Substitutions in a nanobody against a CRM domain-containing protein

The target is a CRM domain-containing protein from Pseudomonadota.

Target sequence: MNPIEKKKLKAQAHPLKPVVMIGQSGLTPAVLKEINVALDAHELIKVKIRAERDERTVISEQICTETQAELVQSVGQVAVIYRKNPKK

Starting nanobody, numbered sequentially along the chain: EVQLVESGGGVVQPGGSLRLSCVASRITEPIPIMAWYRQTPGNQRDWLATILINGRAAYADSVKGRFTVSRDNAKNTVYLQMNSLRPEDTALYYCRDKWNGYWGQGTLVTVSS

Modelled complex:
């Protein structure tokens, strides 16, 4: 996505609350299904990843790979991801 | 149903090297996310490194530069190369399947003169 689109998405994400949390169990098929459902419904979501910084980075990349979403930003333990739903 | 077996632990002098292996069985495809942890008595397991199916890896600051995680997906095996070992690296080392939530039984590493 281009820088203008990314800046707009960051602003839209600011008031959102995390809809999915990845805890001690890690990134599981059940969690991934939740993320896909949330992306289909809302396109722009926050995912909280309870892991150390370097591990959060690779988990965020794996989420985006598995869901075909784009990473918009990371703030603390929260990753903001976006996937357009073409049926909208 | 996934079974993880660590091996390669042992006794080594400070400054030495060891290579740990973790073999996964009872799987139909390579595990997407694998990790290494270690544990000393009385403490919780400490995260050391995570590796994705494509080889992308992350490390804890305490081992970065000394430890390297790698994998051979054809053998369903994950490795931990440990260099420049120190007495504080003495621990029980576990691999973990972070996709399915399984742990191995651990392999003991002792670093002493």
């Amino acid at each position: 996505m281009n820088p203008i689109e990314k800046k707009k998405l960051k602003a839209q994400a600011h008031p959102l609350k995390p809809v999915v949390m990845i805890g001690q169990s890690g990134l599981t098929p059940a969690v991934l299904k939740e993320i896909n459902v949330a992306l289909d419904a809302h396109e722009l979501i926050k995912v909280k990843i309870r892991a150390e910084r370097d591990e959060r980075t690779v988990i965020s990349e794996q989420i985006c790979t598995e869901t075909q979403a784009e990473l918009v930003q990371s703030v603390g333990q929260v990753a903001v991801i976006y996937r357009k739903n073409p049926k909208k | 149903e996934v079974q993880l077996v660590e091996s390669g632990g042992g006794v080594v002098q400070p400054g030495g090297s060891l290579r740990l292996s973790c073999v996964a069985s009872r799987i139909t495809e390579p595990i997407p996310i694998m990790a290494w942890y270690r544990q000393t008595p009385g403490n919780q397991r400490d995260w050391l490194a995570t590796i994705l199916i494509n080889g992308r890896a992350a490390y804890a600051d305490s081992v970065k530069g000394r430890f390297t995680v790698s994998r051979d997906n054809a053998k369903n095996t994950v490795y931990l190369q440990m260099n420049s070992l120190r007495p504080e690296d003495t621990a029980l080392y576990y691999c973990r399947d972070k996709w399915n939530g399984y742990w191995g039984q651990g392999t003991l590493v002792t670093v002493s003169s």

All structures and binding effects described here come from computation, not experiment.

The first mutant changes nanobody Leu52 to Met and Tyr59 to Glu, both in CDR2. Leu52 rests against Val58 and Gln62 on a target helix, while Tyr59 grazes target Asp54. The pair is predicted to impair binding, and no reliable model of the complex emerges. A new carboxylate near Asp54 could be repelled, but either substitution may be responsible.

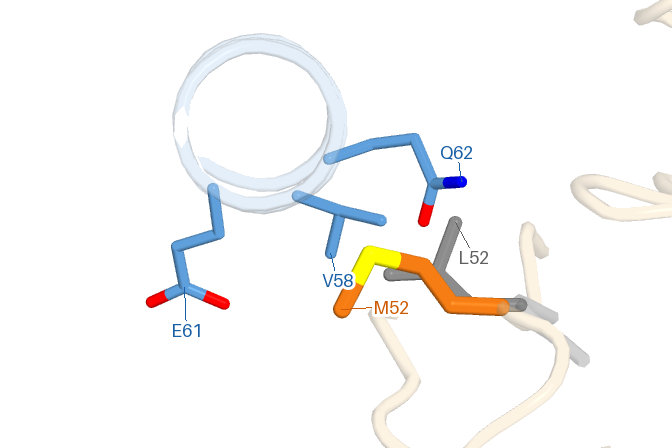
Leu52 to Met beside target Val58, Glu61 and Gln62, with the old side chain gray, the new one orange and target residues blue. Here and below, any dashes link polar atoms that lie close in one sampled model; the text counts only contacts that most of the models share.

Next come Arg56 to Leu in CDR2 and Trp99 to Tyr in CDR3. Arg56 forms a salt bridge with target Glu61, and Trp99 lies against target Leu27 and Pro29. Predicted affinity is about the same, so the starting design remains the baseline. Leu56 now meets target Val58, and Tyr99 covers target Pro29 and Leu32. Both changes could be neutral, or they could cancel.

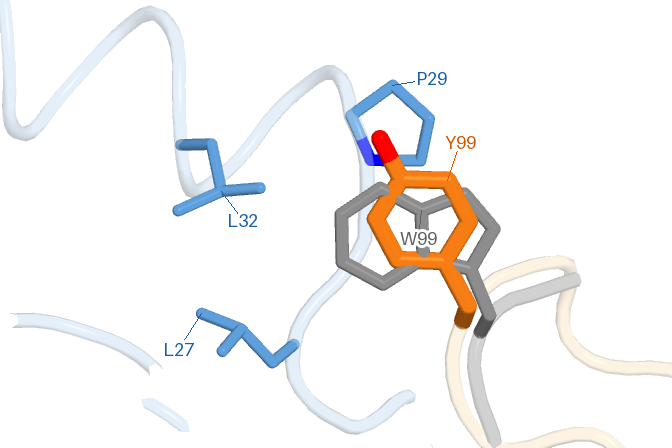
Trp99 to Tyr, with target Leu27, Pro29 and Leu32.

Lys98 to Leu replaces a CDR3 residue that forms a salt bridge with target Glu55. This is expected to hurt. The mutant cannot be placed with confidence, but leucine has no charge, so losing the ion pair is the likely cost.

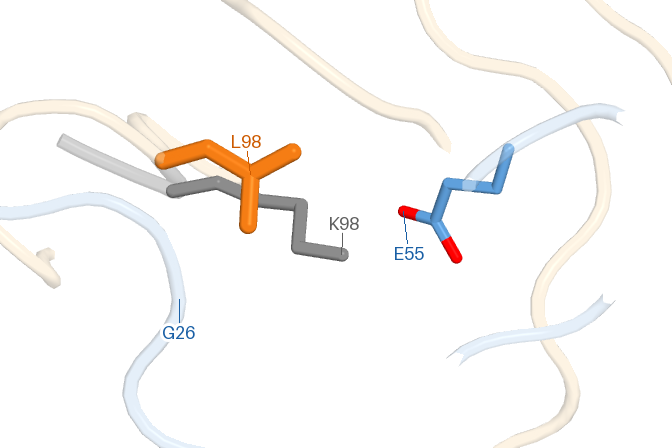
Lys98 to Leu, with target Gly26 and Glu55.

Arg56 to Ile tests the partner of target Glu61 on its own. Predicted affinity is lower. The new contacts are uncertain, though a short, branched hydrocarbon presumably cannot make up for arginine's reach and charge.

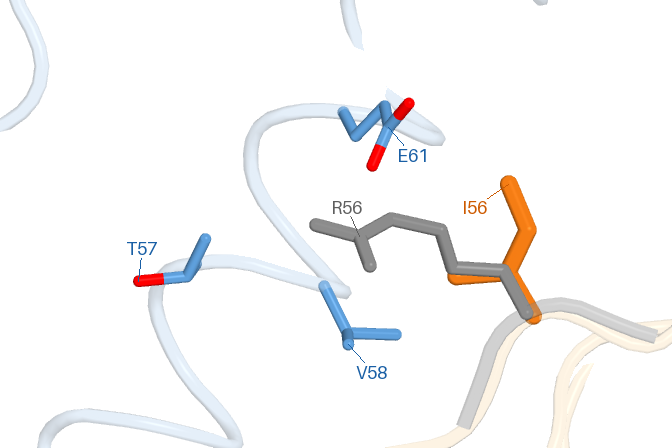
Arg56 to Ile, near target Thr57, Val58 and Glu61.

Ile33 to Leu in CDR1 is paired with Asn100 to Gly in CDR3. Ile33 sits against target Leu27 and Gln62, whereas Asn100 has no persistent contact. Predicted binding is essentially unchanged, and neither substitution is kept. Leu33 touches the same residues and Gly100 still has no steady partner, which probably explains the indifference.

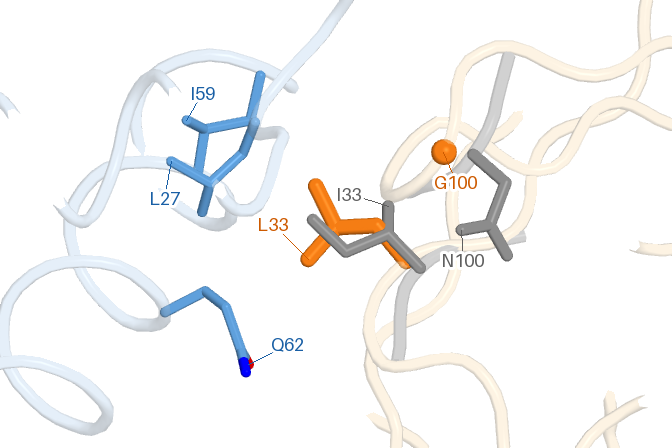
Ile33 to Leu and Asn100 to Gly, with target Leu27, Ile59 and Gln62.

Another mutant combines Ala58 to Leu in CDR2 with Lys98 to Met. Ala58 is tucked against target Asp54 and Val58, and Lys98 pairs with target Glu55. Together they are predicted to impair binding, and the bound arrangement is unresolved. Methionine forfeits the salt bridge and leucine may crowd the helix, but the effects cannot be separated.

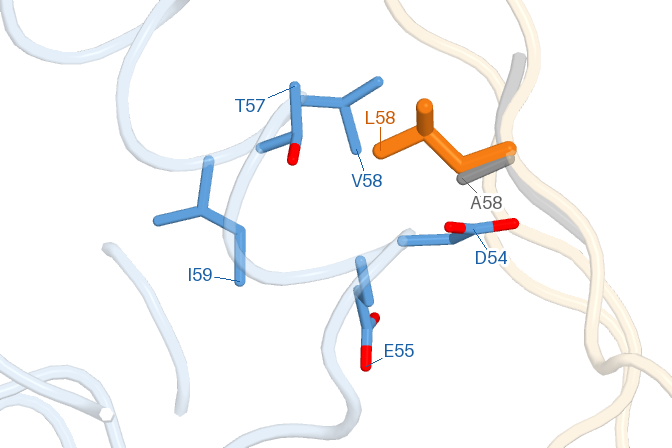
Ala58 to Leu, laid onto the earlier design's pose, near target Asp54, Glu55 and Val58.

Trp99 to Tyr now appears alone, replacing the indole that contacts target Leu27 and Pro29. It is predicted to improve binding and joins the baseline. The ring again meets target Pro29 and Leu32, a nonpolar patch that seems to suit the smaller aromatic. In hindsight, Arg56 to Leu probably masked this gain in the earlier pair.

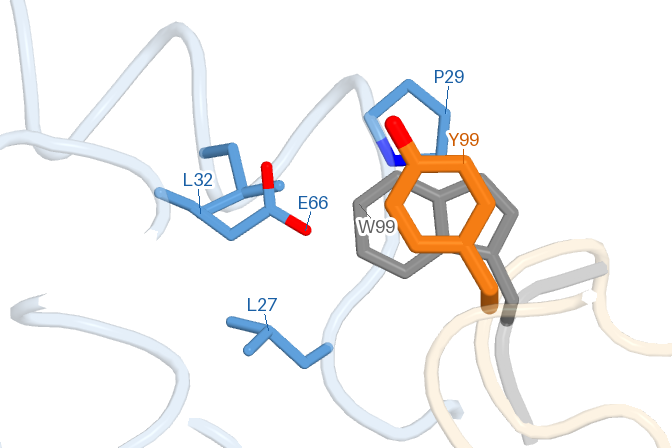
Trp99 to Tyr, with target Leu27, Pro29, Leu32 and Glu66.

Ala58 to Gly removes the methyl group lying against target Asp54 and Val58. Predicted affinity is higher, and Gly58 is carried forward with Tyr99. Glycine only brushes those residues, but the backbone of neighbouring nanobody Tyr59 gains a hydrogen bond to target Asp54. Less bulk or more flexibility probably lets the main chain settle against the helix.

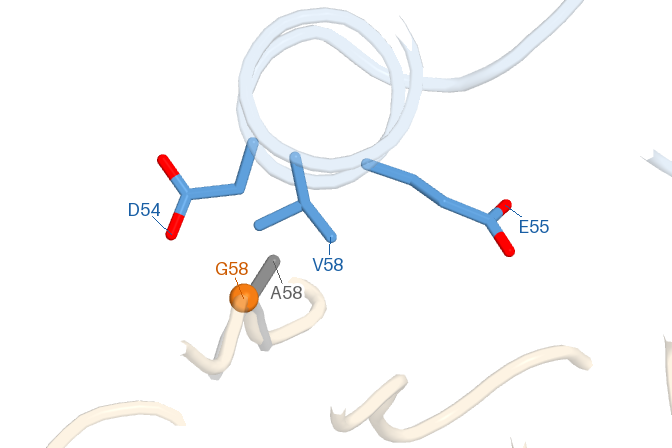
Ala58 to Gly, beside target Asp54, Glu55 and Val58.

Leu52 to Tyr puts an aromatic ring where leucine meets target Val58 and Gln62. This is expected to hurt badly. There is no dependable model of the contacts, but a reasonable guess is that the ring is too large to fit against the helix.

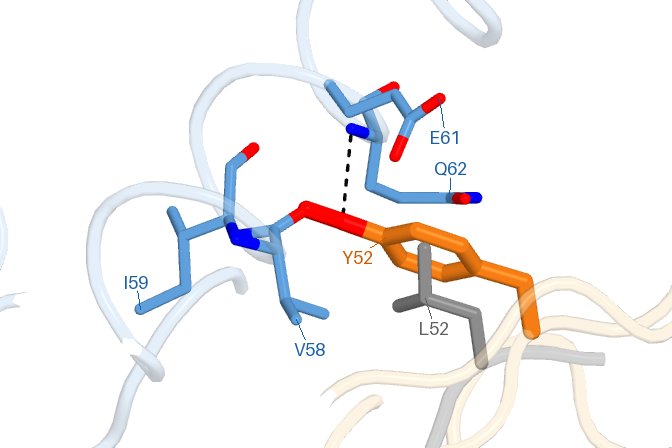
Leu52 to Tyr, with target Val58, Ile59, Glu61 and Gln62.

Lys98 to Asp reverses the charge facing target Glu55. In the current baseline, the lysine also shares a main-chain hydrogen bond with target Leu27. Predicted affinity is far lower. The complex is poorly defined, and the likely reason for the loss is that a salt bridge gives way to repulsion between carboxylates.

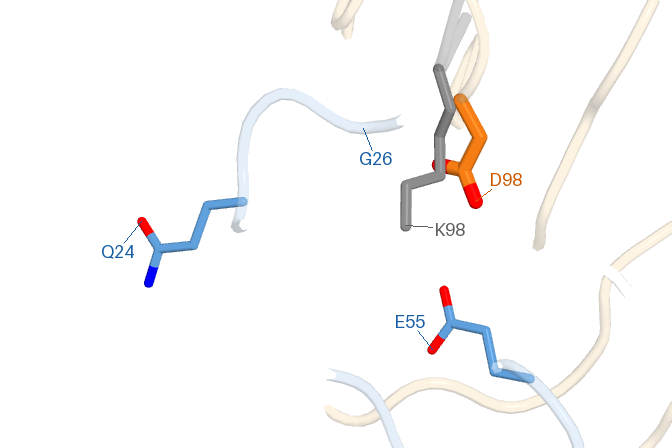
Lys98 to Asp, near target Gln24, Gly26 and Glu55.

Ile33 to Val comes with Tyr59 to Asn. At this stage Ile33 lightly touches target Ile59, and the Tyr59 backbone bonds to target Asp54. The combination is predicted to impair binding. Val33 only skims target Gln62, and Asn59 keeps just a glancing contact with Asp54. Nanobody Arg56 loses its packing against target Val58, Lys98 loses its backbone bond to target Leu27, and framework Asp61 approaches the like-charged target Glu52. Such scattered changes suggest that the whole nanobody shifts, though which substitution moves it is unclear.

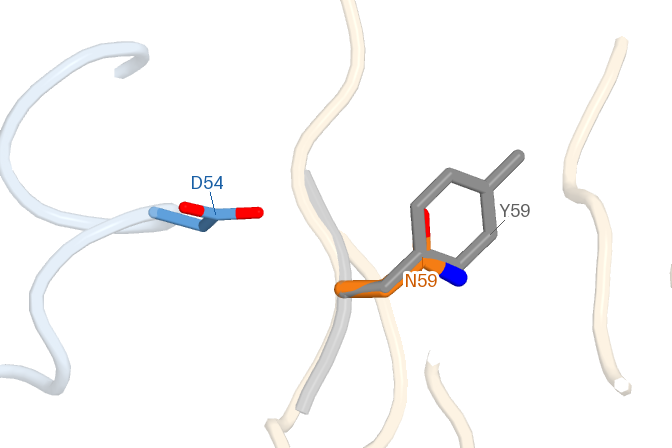
Tyr59 to Asn, beside target Asp54.

Leu52 to Gly is combined with Asn100 to Gly. Leu52 leans on target Val58 and Gln62, while Asn100 has no stable partner. Predicted affinity is much higher, and both glycines enter the baseline. Gly52 hardly touches the helix and Gly100 makes no lasting contact, but in CDR1, Pro32 now packs against target Gln62 and Glu66, and Ile33 against target Ile59. Removing the leucine plausibly lets CDR1 close onto the helix, although no mutant isolates either glycine's contribution.

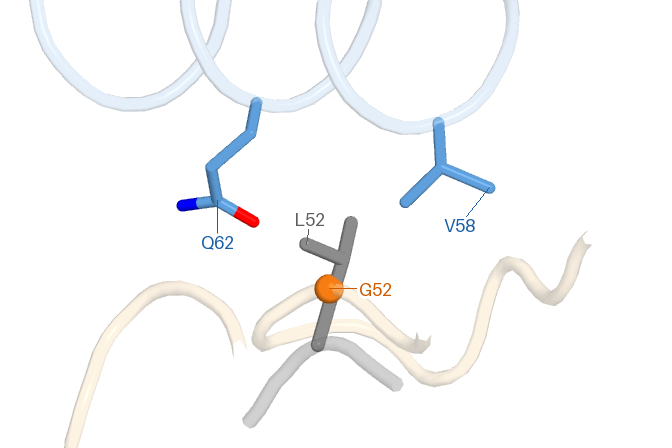
Leu52 to Gly, with target Val58 and Gln62.

Pro32 to Gln and Gly52 to Thr alter the proline resting on target Gln62 and Glu66 and the glycine skimming target Val58 and Gln62. They are predicted to impair binding severely. Gln32 makes a hydrogen bond to Gln62, and Thr52 stays in only slight contact. Nanobody Ile33 trades target Ile59 for Leu27, Thr50 comes off target Val58, and Ile53 loses its backbone bond to target Gln62. Added bulk at 52, loss of proline's rigidity, or both may spoil the close fit.

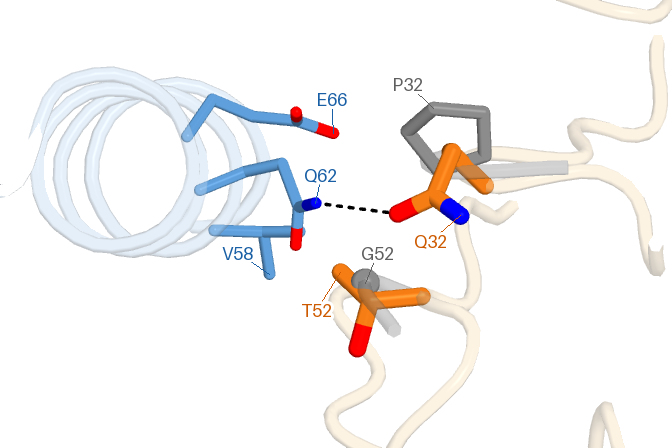
Pro32 to Gln and Gly52 to Thr, with target Val58, Gln62 and Glu66.

Ile53 to Thr changes a CDR2 residue that both lies against target Gln62 and bonds to it through the backbone. Predicted affinity hardly moves, and the baseline keeps isoleucine. Threonine preserves those contacts and adds a side-chain hydrogen bond to Gln62. Nanobody Asn54 also bonds to target Glu61, and Ile33 picks up target Leu27 and Gln62. The contacts do not explain why these additions bring no gain.

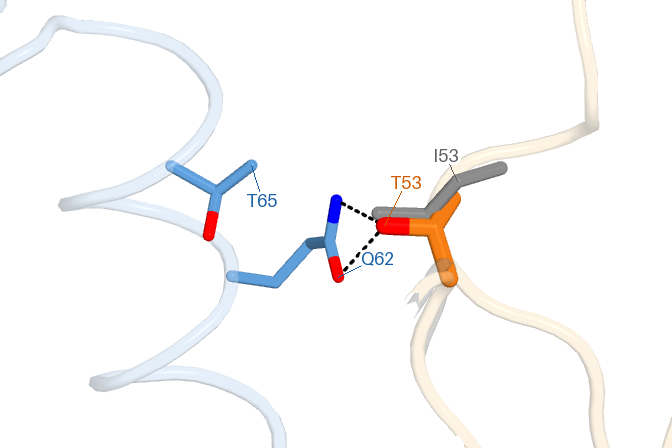
Ile53 to Thr, beside target Gln62 and Thr65.

Lys98 to Tyr places a ring at the position that pairs with target Glu55 and bonds to the target Leu27 backbone. This is expected to hurt greatly. Tyr98 keeps the backbone bond and packs against target Gly26, Leu27 and Ile59, but the salt bridge is gone. Although Ile33 gains target Leu27 and Gln62, Pro32 leaves target Glu66, Tyr59 loses its bond to target Asp54, and Tyr99 comes off target Thr28. Extra packing apparently cannot repay the lost charge and disturbed fit.

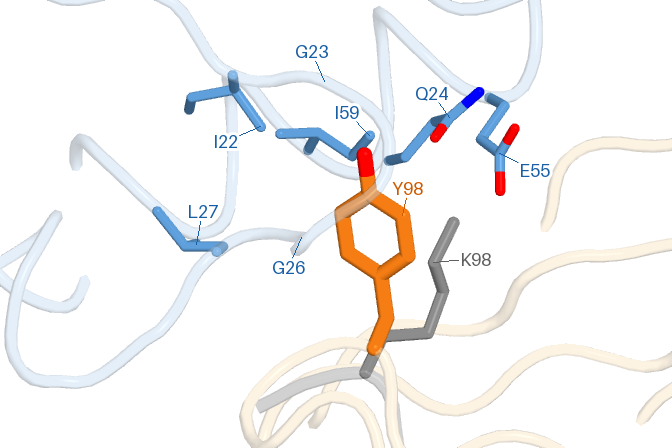
Lys98 to Tyr, among target residues including Gly26, Leu27, Glu55 and Ile59.

Tyr99 to Glu swaps the ring covering target Thr28, Pro29 and Leu32 for a carboxylate. Predicted affinity is far lower, with no trustworthy bound structure. Glutamate probably gives up the aromatic packing while bringing a charge to a largely nonpolar patch.

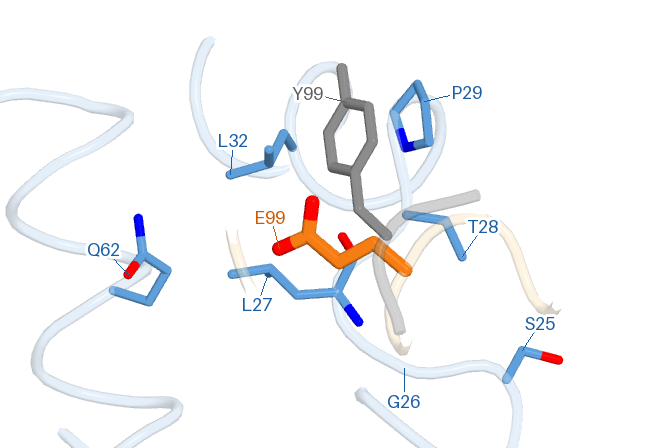
Tyr99 to Glu, laid onto the earlier design's pose, near target Thr28, Pro29 and Leu32.

The best design overall carries Leu52 to Gly, Ala58 to Gly, Trp99 to Tyr and Asn100 to Gly. Its predicted affinity is far higher than that of the starting nanobody, and its interface is modelled with confidence.

Final sequence: EVQLVESGGGVVQPGGSLRLSCVASRITEPIPIMAWYRQTPGNQRDWLATIGINGRAGYADSVKGRFTVSRDNAKNTVYLQMNSLRPEDTALYYCRDKYGGYWGQGTLVTVSS

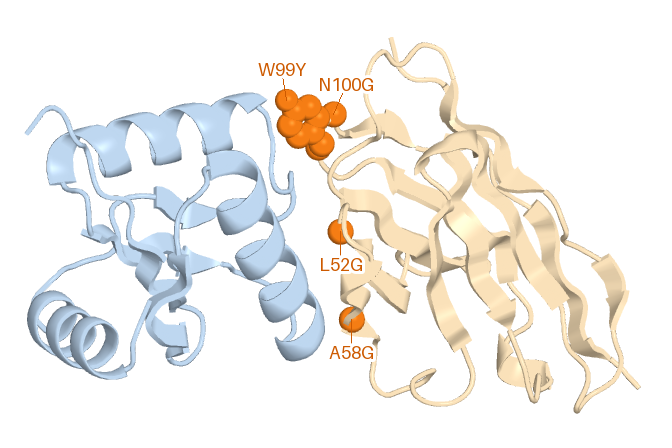
The final complex, with the target pale blue, the nanobody pale orange and side chains that differ from the start as orange spheres.

Against this target, the predictions favor positive side chains facing the acidic helix. Nanobody Lys98 pairs with target Glu55, and every mutant replacing it is expected to hurt. Arg56, paired with target Glu61, also appears preferable to an aliphatic residue. At nanobody position 99, tyrosine suits the patch of target Thr28, Pro29 and Leu32 better than tryptophan, and far better than glutamate.

They also favor a close approach to that helix, with glycine at nanobody position 58 and at 52, the latter tested only alongside Gly100. This seems to let the Tyr59 and Ile53 backbones bond to target Asp54 and Gln62, while Pro32 and Ile33 supply nonpolar packing. Threonine is tolerated at 53. Nanobody Trp47 and Thr50 at target Glu55, Lys64 at target Asp54, and Arg96 at the target Gln24 backbone complete the modelled interface, though none is varied. The things to avoid are bulk at 52 and probably 58, loss of positive charge at 56 or 98, and acidic side chains at 98 or 99.